# Designing a nanobody against 4-hydroxy-3-methylbut-2-en-1-yl diphosphate synthase

The surface this nanobody covers is mostly helical, with aromatic and small aliphatic side chains across the middle and charged ones toward one edge. It belongs to 4-hydroxy-3-methylbut-2-en-1-yl diphosphate synthase from Nitrososphaerota, and the sequence used may be just one domain of the enzyme. Every structure and binding outcome here is computed, and none is measured.

Target: MDPRVKKAVAAKIDEAISNADEVYRIQSKLGIAGGADFAFGIAIGRIYNSFHYQTRRILGRNATAAEFSEFLSLLSSRTPEIRRAFSK

Starting nanobody: QVQLQESGGGLVQAGGSLRLSCAASGSFRSILVSGWYRQAPGKQRELVAHSDIFGNTDYADSVKGRFTISRDNAKNTVYLQMNSLKPEDTAVYYCNAFVLLRRGEIEQYWGQGTQVTVSS

In silico complex, binder last:
Amino acid sequence: MDPRVKKAVAAKIDEAISNADEVYRIQSKLGIAGGADFAFGIAIGRIYNSFHYQTRRILGRNATAAEFSEFLSLLSSRTPEIRRAFSK
Amino acid sequence: QVQLQESGGGLVQAGGSLRLSCAASGSFRSILVSGWYRQAPGKQRELVAHSDIFGNTDYADSVKGRFTISRDNAKNTVYLQMNSLKPEDTAVYYCNAFVLLRRGEIEQYWGQGTQVTVSS
Repeated sequence: MDPRVKKAVAAKIDEAISNADEVYRIQSKLGIAGGADFAFGIAIGRIYNSFHYQTRRILGRNATAAEFSEFLSLLSSRTPEIRRAFSK
Repeated sequence: QVQLQESGGGLVQAGGSLRLSCAASGSFRSILVSGWYRQAPGKQRELVAHSDIFGNTDYADSVKGRFTISRDNAKNTVYLQMNSLKPEDTAVYYCNAFVLLRRGEIEQYWGQGTQVTVSS
């Protein structure tokens, strides 16, 4: 994974952890059931979208399967942290 | 829990073909990326091929044009068709997958490996 893309994705993960309350506020205002699992899903979706966006912005192309695999490795390593942010 | 099981390894003459299979079993929602890695004695494990849920594939330069990764999502199985085999392809081949679990976690799994030996 390009170091610039990796840096941007890492920052988005940190942002998702720090802004867990924003996700819950959106969920509440929209009347969406699903609790912490739904909110976690929104966070993962935002991080995934950031990976795709930054790859396109920085590299001018879609990610390769190898780059996607490395992204998933990074995301998986941070998942306990992200999950804890949505536990209370 | 998810388990990956490789099959299809063995002894083959140079120029021959083998087809490796990796079957995923257990409780999960989907396989996001599947891959094959290989490790020869005294060498580091190296990527051979990846296949992702978007249909993208990539290959190590040393196998491009000779190996083809494919997947059967209905059987949760990934394949590696290995043609024009060379003695340099001799290694233990490992299946790898990133799997989306039902609660949303993404976990990486490895198979136990299958030996491929290419004789000259």

Residues are numbered sequentially along each chain, without an antibody numbering scheme. At the start, the binder's CDR1 lies over target Phe68, Ser69 and Leu72. CDR2 covers target Tyr48, Ala65, Ala66 and Phe68, while CDR3 reaches from Leu72 to the charged Asp37 and Arg83. Each design mutates the running best, initially this nanobody, and is compared with it.

## The Ala65 to Leu72 stretch and its surroundings

The first design combines V33Q and R103S and is predicted to bind much worse. In CDR1, binder Val33 rests against target Phe68, Ser69 and Leu72. In CDR3, Arg103 forms a salt bridge with target Asp37 and a backbone hydrogen bond with Arg83. Glutamine puts a polar amide in a largely hydrophobic spot, and serine cannot make the salt bridge. Either could hurt, but the variant has no reliable docked position in which to check.

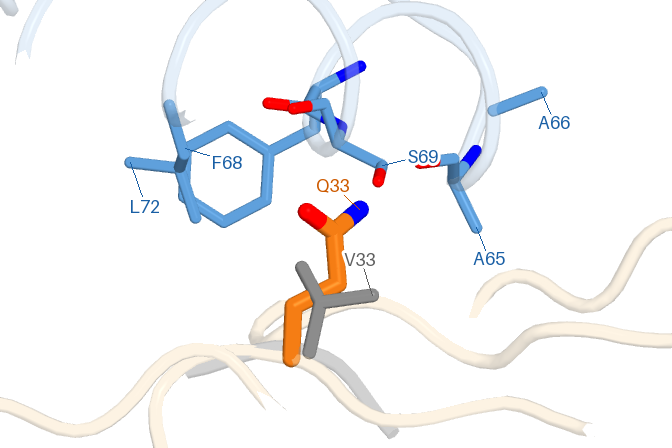
V33Q laid onto the earlier pose near target Phe68, Ser69 and Leu72, with the old side chain gray, the new one orange and target residues blue. Each close-up shows one of several predicted models, with close polar atoms joined by dashes; the text counts only contacts that most of the models share.

D58T with I106V also gives far worse predicted binding. Binder Asp58, in CDR2, hydrogen bonds to the backbone of target Ala65 and Ala66. Ile106, in CDR3, leans on target Leu72 and makes a backbone hydrogen bond with Ser76. The mutations remove a charge and trim a hydrophobic side chain, and no convincing complex emerges.

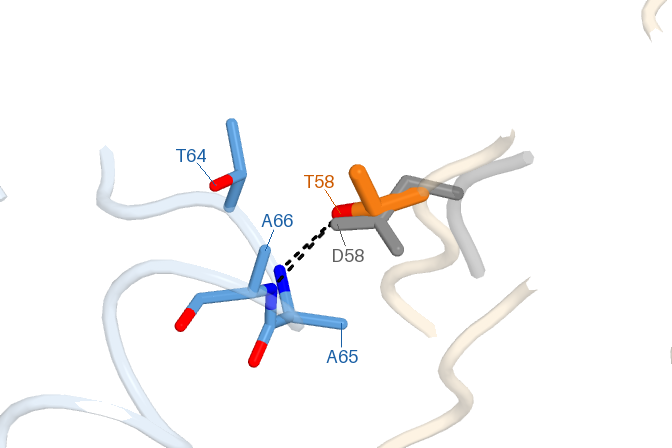
D58T beside target Thr64, Ala65 and Ala66.

On its own, D58T is again predicted to bind much worse, so this mutation is enough to lose a dependable pose. Target Ala65 and Ala66 sit at the start of a helix, where exposed backbone NH groups typically welcome a negative charge. Threonine is shorter and neutral, and probably cannot stand in for the binder's aspartate there.

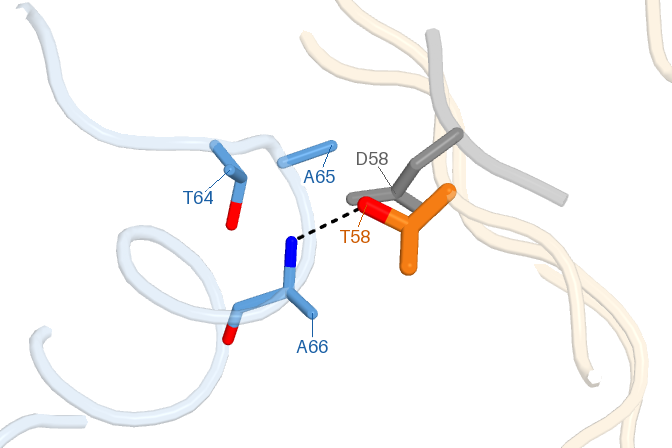
The single mutation D58T next to target Thr64, Ala65 and Ala66.

Next come L32M, V33R and E105L, which together are predicted to bind far worse. Binder Leu32 and Val33 both touch target Leu72, while Glu105 lies against Thr79 and pairs with Arg83. The design brings a long, charged residue into a hydrophobic contact and removes a salt bridge elsewhere. With no trustworthy pose, the blame cannot be divided.

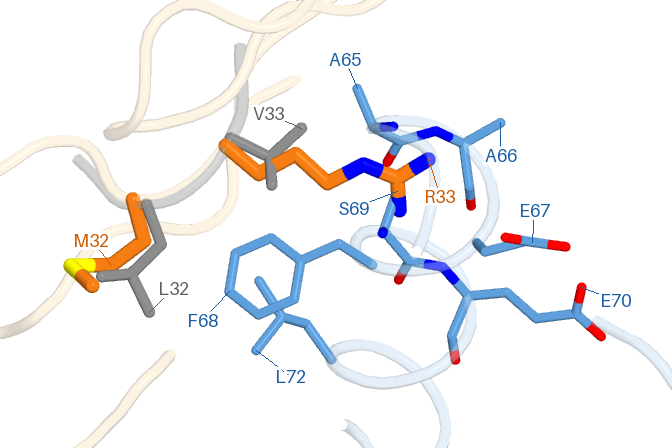
V33R and L32M laid onto the earlier pose, along the target stretch from Ala65 to Leu72.

The design carrying L32I, D52E and F98L is predicted to bind worse, and it docks differently. Binder residue 32 leaves target Leu72 for Gly41 and Ile44. Asp52 sat against target Ala65 and Phe68, but Glu52 only grazes Gly45 and Asn49. Phe98 covered target Leu72 and Ser73, whereas Leu98 merely brushes Ile44, Tyr48 and Leu72. Each swap looks conservative, which suggests that shape matters here as well as chemical class.

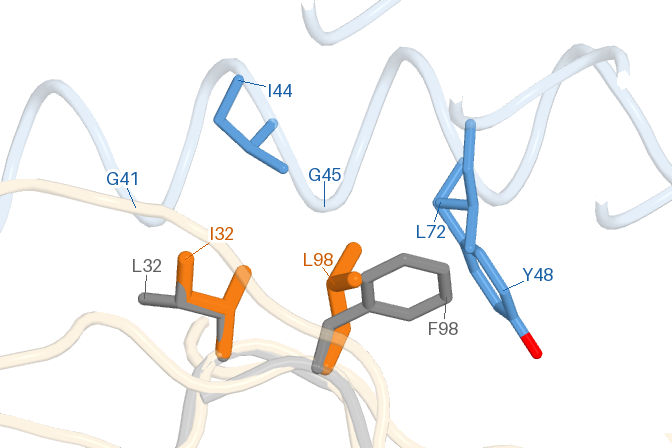
F98L and L32I near target Gly41, Ile44, Tyr48 and Leu72, with the old binder laid onto the new pose.

Predicted binding is worse with N56S. Binder Asn56, in CDR2, lightly touches target Ala63 and Ala65, and serine makes similarly faint contact with Thr64 and Ala65. The longer amide may suit this edge better, but the contacts do not really explain the drop.

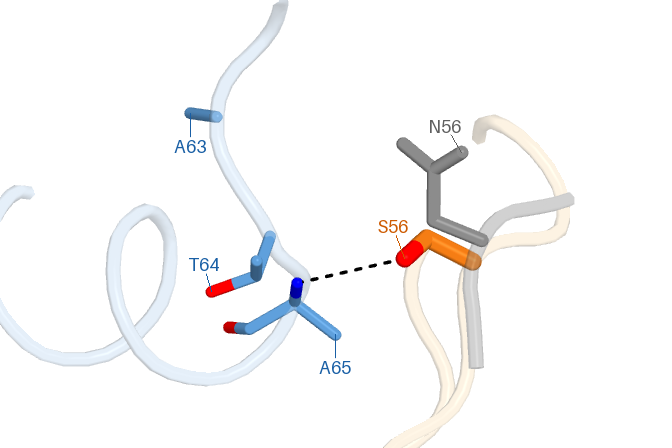
N56S beside target Ala63, Thr64 and Ala65.

F98Y adds only a hydroxyl, yet it is predicted to bind much worse. The binder's Phe98 ring lies against target Leu72 and Ser73, and with tyrosine the nanobody finds no reliable placement. A plausible reading is that the ring's tip has neither room nor a hydrogen-bonding partner for the extra group.

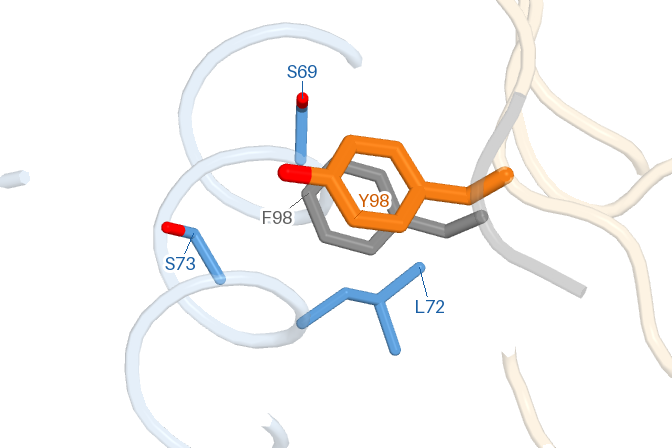
F98Y near target Ser69, Leu72 and Ser73.

## The Phe40 patch and the aromatics around Tyr48

With G104F, the nanobody is predicted to bind better, and this design becomes the running best. Binder Gly104, in CDR3, hardly reaches target Phe40, whereas phenylalanine settles against Asp37, Phe40 and Gly41. A target glycine leaves space that a flat ring can fill, so the gain probably comes from covering unused surface. Binder Leu32 also picks up contact with target Phe68.

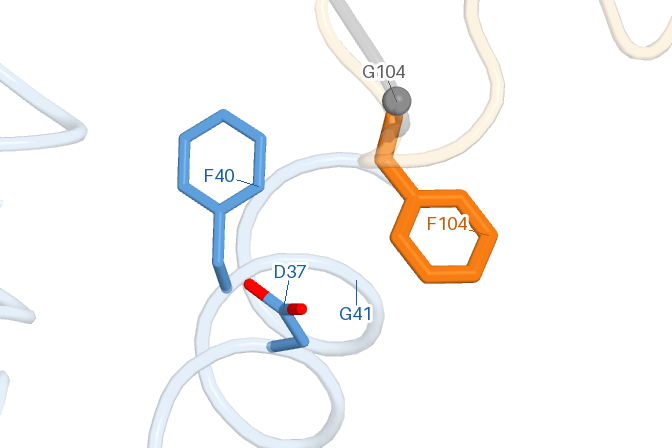
G104F against target Asp37, Phe40 and Gly41.

Adding V33L and F54H gives another design predicted to bind better, and both mutations are carried forward. Binder Leu33 meets the same target residues as valine did: Phe68, Ser69 and Leu72. In CDR2, Phe54 sat among target Tyr48, His52 and Phe68. Histidine keeps a ring against the latter two and hydrogen bonds to Tyr48. Nearby, binder Asn56 gains a hydrogen bond to the target's Ala63 backbone, while binder His50 loses contact with Ala66. A polar ring makes sense beside tyrosine and histidine, but neither mutation can take the credit alone.

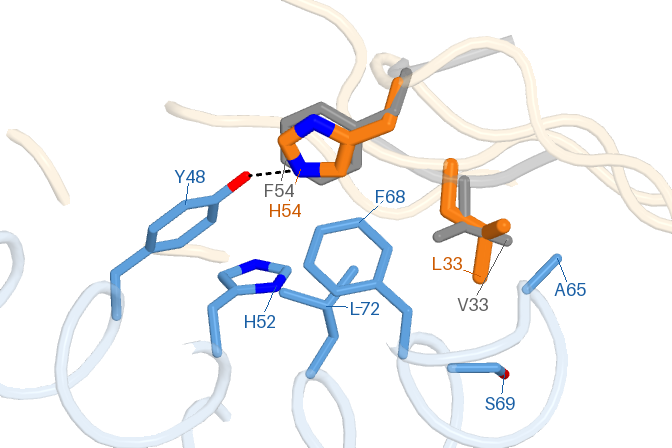
F54H and V33L with target Tyr48, His52, Phe68, Ser69 and Leu72.

## CDR3 near Ser76, and the interface margins

The CDR3 trio L101T, E107H and Q108K is predicted to bind better and joins the running best. Binder residue 101 has no consistent target contact before or after. Residue 107 skims target Ser76 in both forms, and residue 108 loses its faint contact with that serine. Elsewhere, binder Ile53 now meets target Phe68 and Glu105 lies against Arg83, while Leu33 leaves Leu72. The mutated residues' own contacts do not explain the gain, which may come indirectly from loop shape or charge.

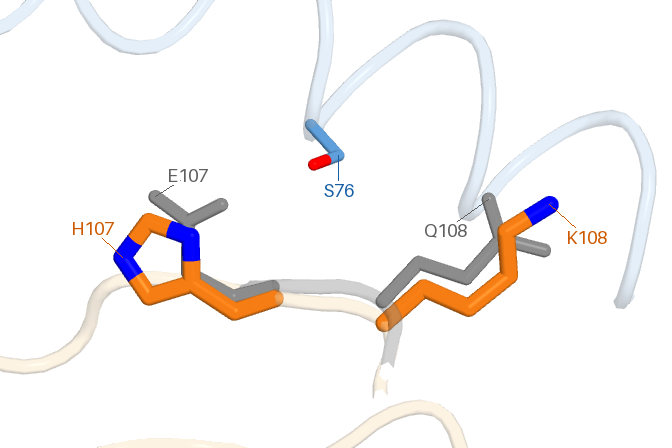
E107H and Q108K near target Ser76.

Much worse binding is predicted for I106A. Binder Ile106 rests on target Leu72 and Leu75 and makes its backbone hydrogen bond with Ser76. With alanine the pose shifts, leaving that residue only glancing contact with target Ala33 and Gly34. Binder Leu33 and Ile53 come away from target Phe68, and His54 loses its packing against Tyr48. The isoleucine appears to be a hydrophobic anchor that keeps the other loops in place too.

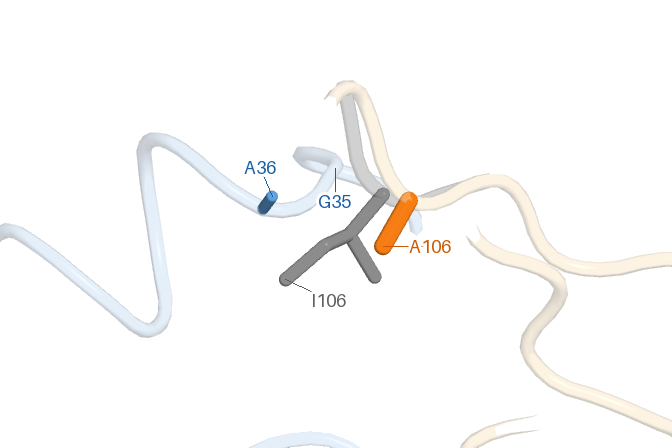
I106A near target Gly35 and Ala36, with the old binder laid onto the new pose.

T57L leaves predicted binding about the same and is not kept. Either side chain at this CDR2 position only brushes target Ala65, so the added hydrophobic bulk seems to have little to act on.

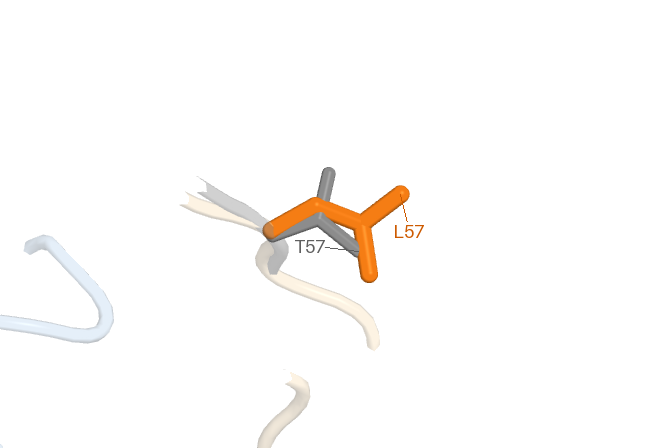
T57L, with no target residue close enough to be drawn.

The reversion F104G is predicted to bind worse. The binder's ring covered target Asp37, Phe40 and Gly41, and glycine leaves only marginal contact with Phe40 and Ile44. This supports the earlier reading and suggests that the ring still contributes after the intervening mutations.

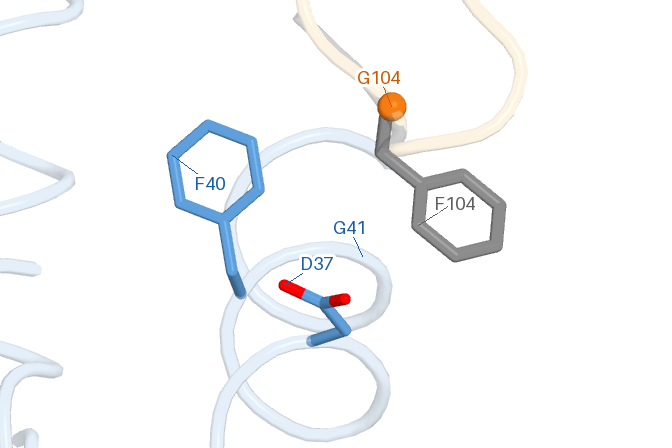
F104G beside target Asp37, Phe40 and Gly41.

## Across the face, from Ala66 to Arg83

Pairing L33F with R103V makes predicted binding far worse, with no credible complex. Binder Leu33 fits against target Phe68 and Ser69, where a rigid ring may be too bulky. Arg103 lies along target Asp37 and pairs with its charge, which valine cannot do. Arginine also sits near the like-charged target Arg83, but any relief from removing that repulsion does not rescue this design.

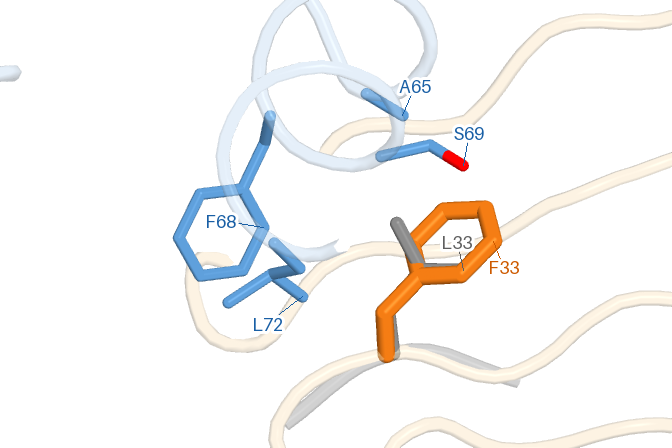
L33F laid onto the earlier pose near target Ala65, Phe68, Ser69 and Leu72.

In CDR2, I53L plus D58I is predicted to bind much worse. Binder Ile53 touches target Phe68, and Asp58 hydrogen bonds to the Ala66 backbone, a bond the isoleucine side chain cannot make. No reliable pose remains. Given the D58T result, losing the aspartate is the likelier cause, though I53L is never tested separately.

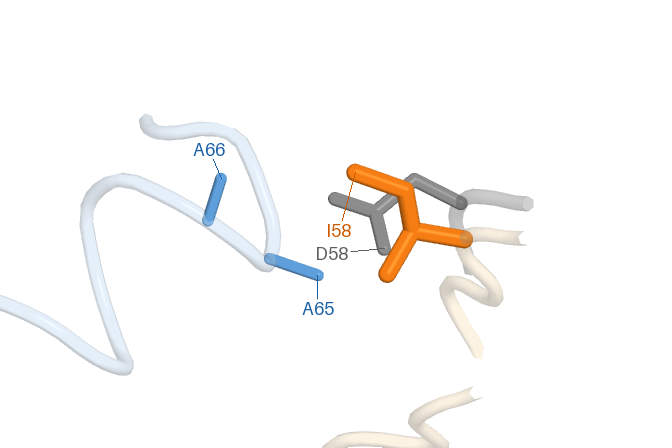
D58I next to target Ala65 and Ala66.

A design with D58R, R103Y and I106L likewise comes out far worse in predicted binding. It reverses the binder's charge beside the target's Ala66 backbone, removes the salt bridge to Asp37, and reshapes the side chain against Leu72 and Leu75. The nanobody has no dependable placement, so this says little about whether leucine alone could replace Ile106.

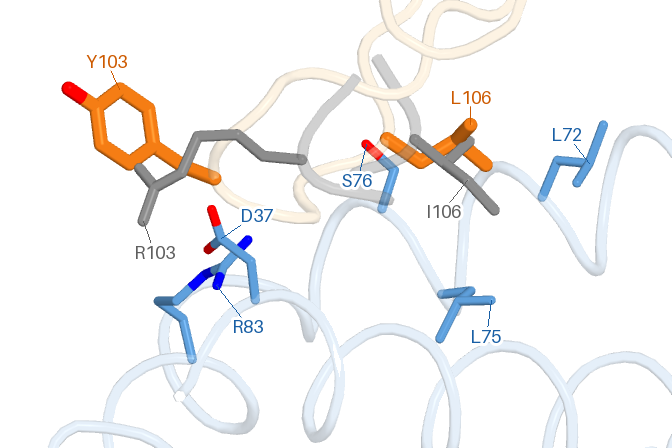
I106L and R103Y laid onto the earlier pose with target Asp37, Leu72, Leu75, Ser76 and Arg83.

F104Y is predicted to bind about equally well, and the running best keeps phenylalanine. Both binder rings cover target Asp37, Phe40 and Gly41. Unlike at binder position 98, the hydroxyl is tolerated, perhaps because this site is more open to solvent.

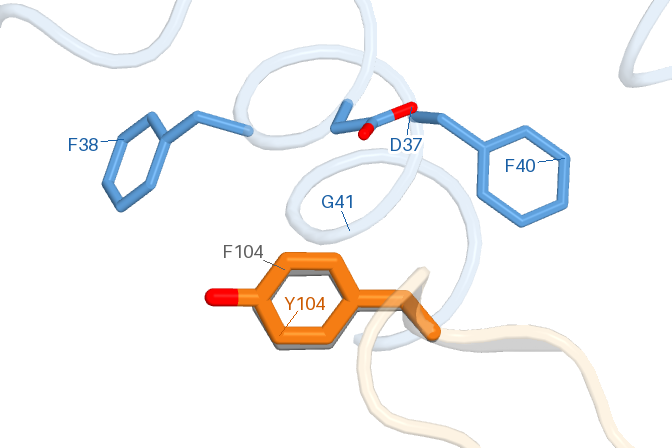
F104Y against target Asp37, Phe38, Phe40 and Gly41.

Predicted binding is essentially unchanged by H54Y, so histidine stays. In the running best, binder His54 hydrogen bonds to target Tyr48 and His52 and nestles against both of them and Phe68. Tyrosine does the same. Binder Leu33 gains contact with target Ala65, while Ile53 loses Phe68 and Asn56 loses its bond to the Ala63 backbone. Either polar ring seems to suit this aromatic cluster.

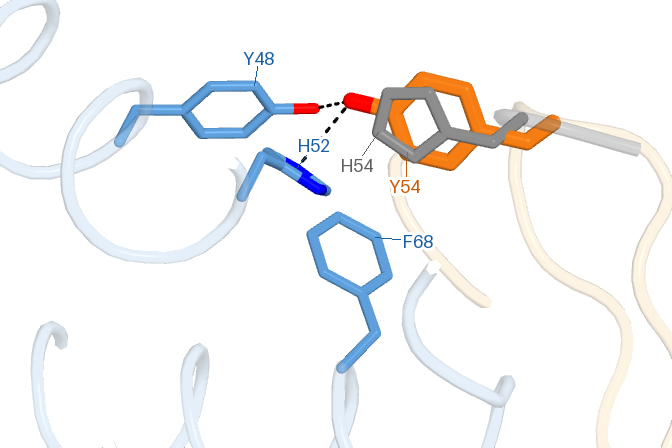
H54Y among target Tyr48, His52 and Phe68.

L33M together with D58S is predicted to bind much worse, and the model cannot place it with confidence. Methionine keeps the binder hydrophobic beside target Phe68 and Ser69, though it is more flexible than leucine. Serine is small and neutral and may, like threonine, be a poor partner for the target's Ala66 backbone. The pairing leaves methionine's own effect unknown.

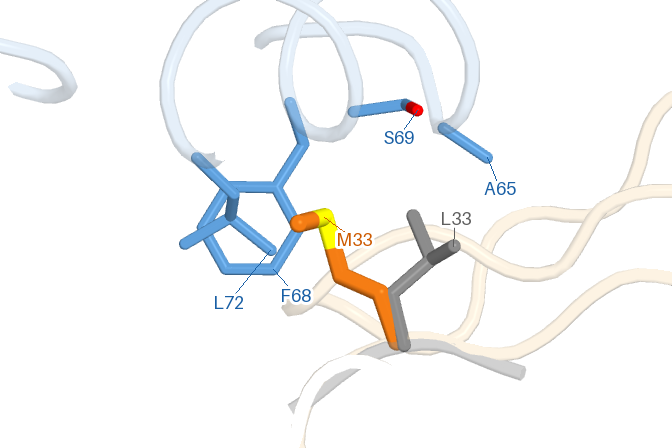
L33M laid onto the earlier pose near target Ala65, Phe68, Ser69 and Leu72.

## What this surface wants from a binder

The best design overall carries V33L, F54H, L101T, G104F, E107H and Q108K. It is predicted to bind much better than the starting nanobody, and its interface is modelled with confidence.

Final nanobody: QVQLQESGGGLVQAGGSLRLSCAASGSFRSILLSGWYRQAPGKQRELVAHSDIHGNTDYADSVKGRFTISRDNAKNTVYLQMNSLKPEDTAVYYCNAFVLTRRFEIHKYWGQGTQVTVSS

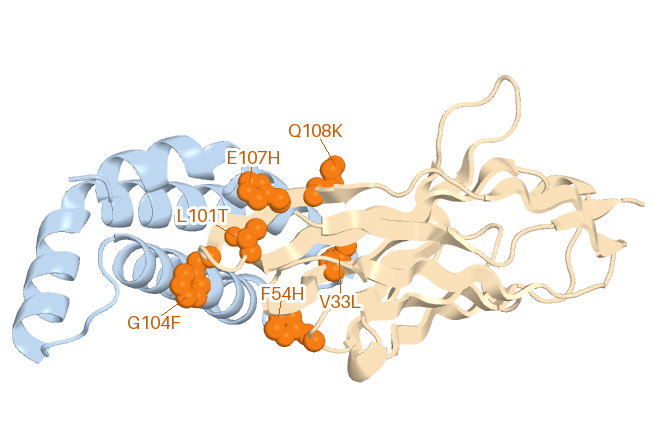
The whole final complex, with the target pale blue, the binder pale orange and the side chains that differ from the start shown as orange spheres.

The predictions favor a closely fitted hydrophobic center over target Phe68, Leu72 and Leu75, supplied by binder Leu32, Leu33, Ile53, Phe98 and Ile106. The clearest evidence is for phenylalanine at 98 and a substantial hydrophobic side chain at 106. Position 33 works with valine or leucine, and its other replacements appear only alongside further mutations.

Around that center, they favor an aromatic ring at binder 104, either phenylalanine or tyrosine, to cover target Phe40 and Gly41. At binder 54, histidine and tyrosine do equally well, both hydrogen bonding to target Tyr48 and His52. At one end of the site, binder Asp58 meets the target's Ala66 backbone, with Asn56 preferred over serine nearby. At the other end, binder Arg103 and Glu105 pair with target Asp37 and Arg83. Those salt bridges look worth keeping, though neither is tested alone.

The changes to avoid are replacing binder Asp58, adding a hydroxyl to Phe98, shrinking Ile106 to alanine and stripping the ring from position 104. Every design that loses Asp58 is predicted to bind much worse, and even chemically mild swaps in the center can cost the modelled pose.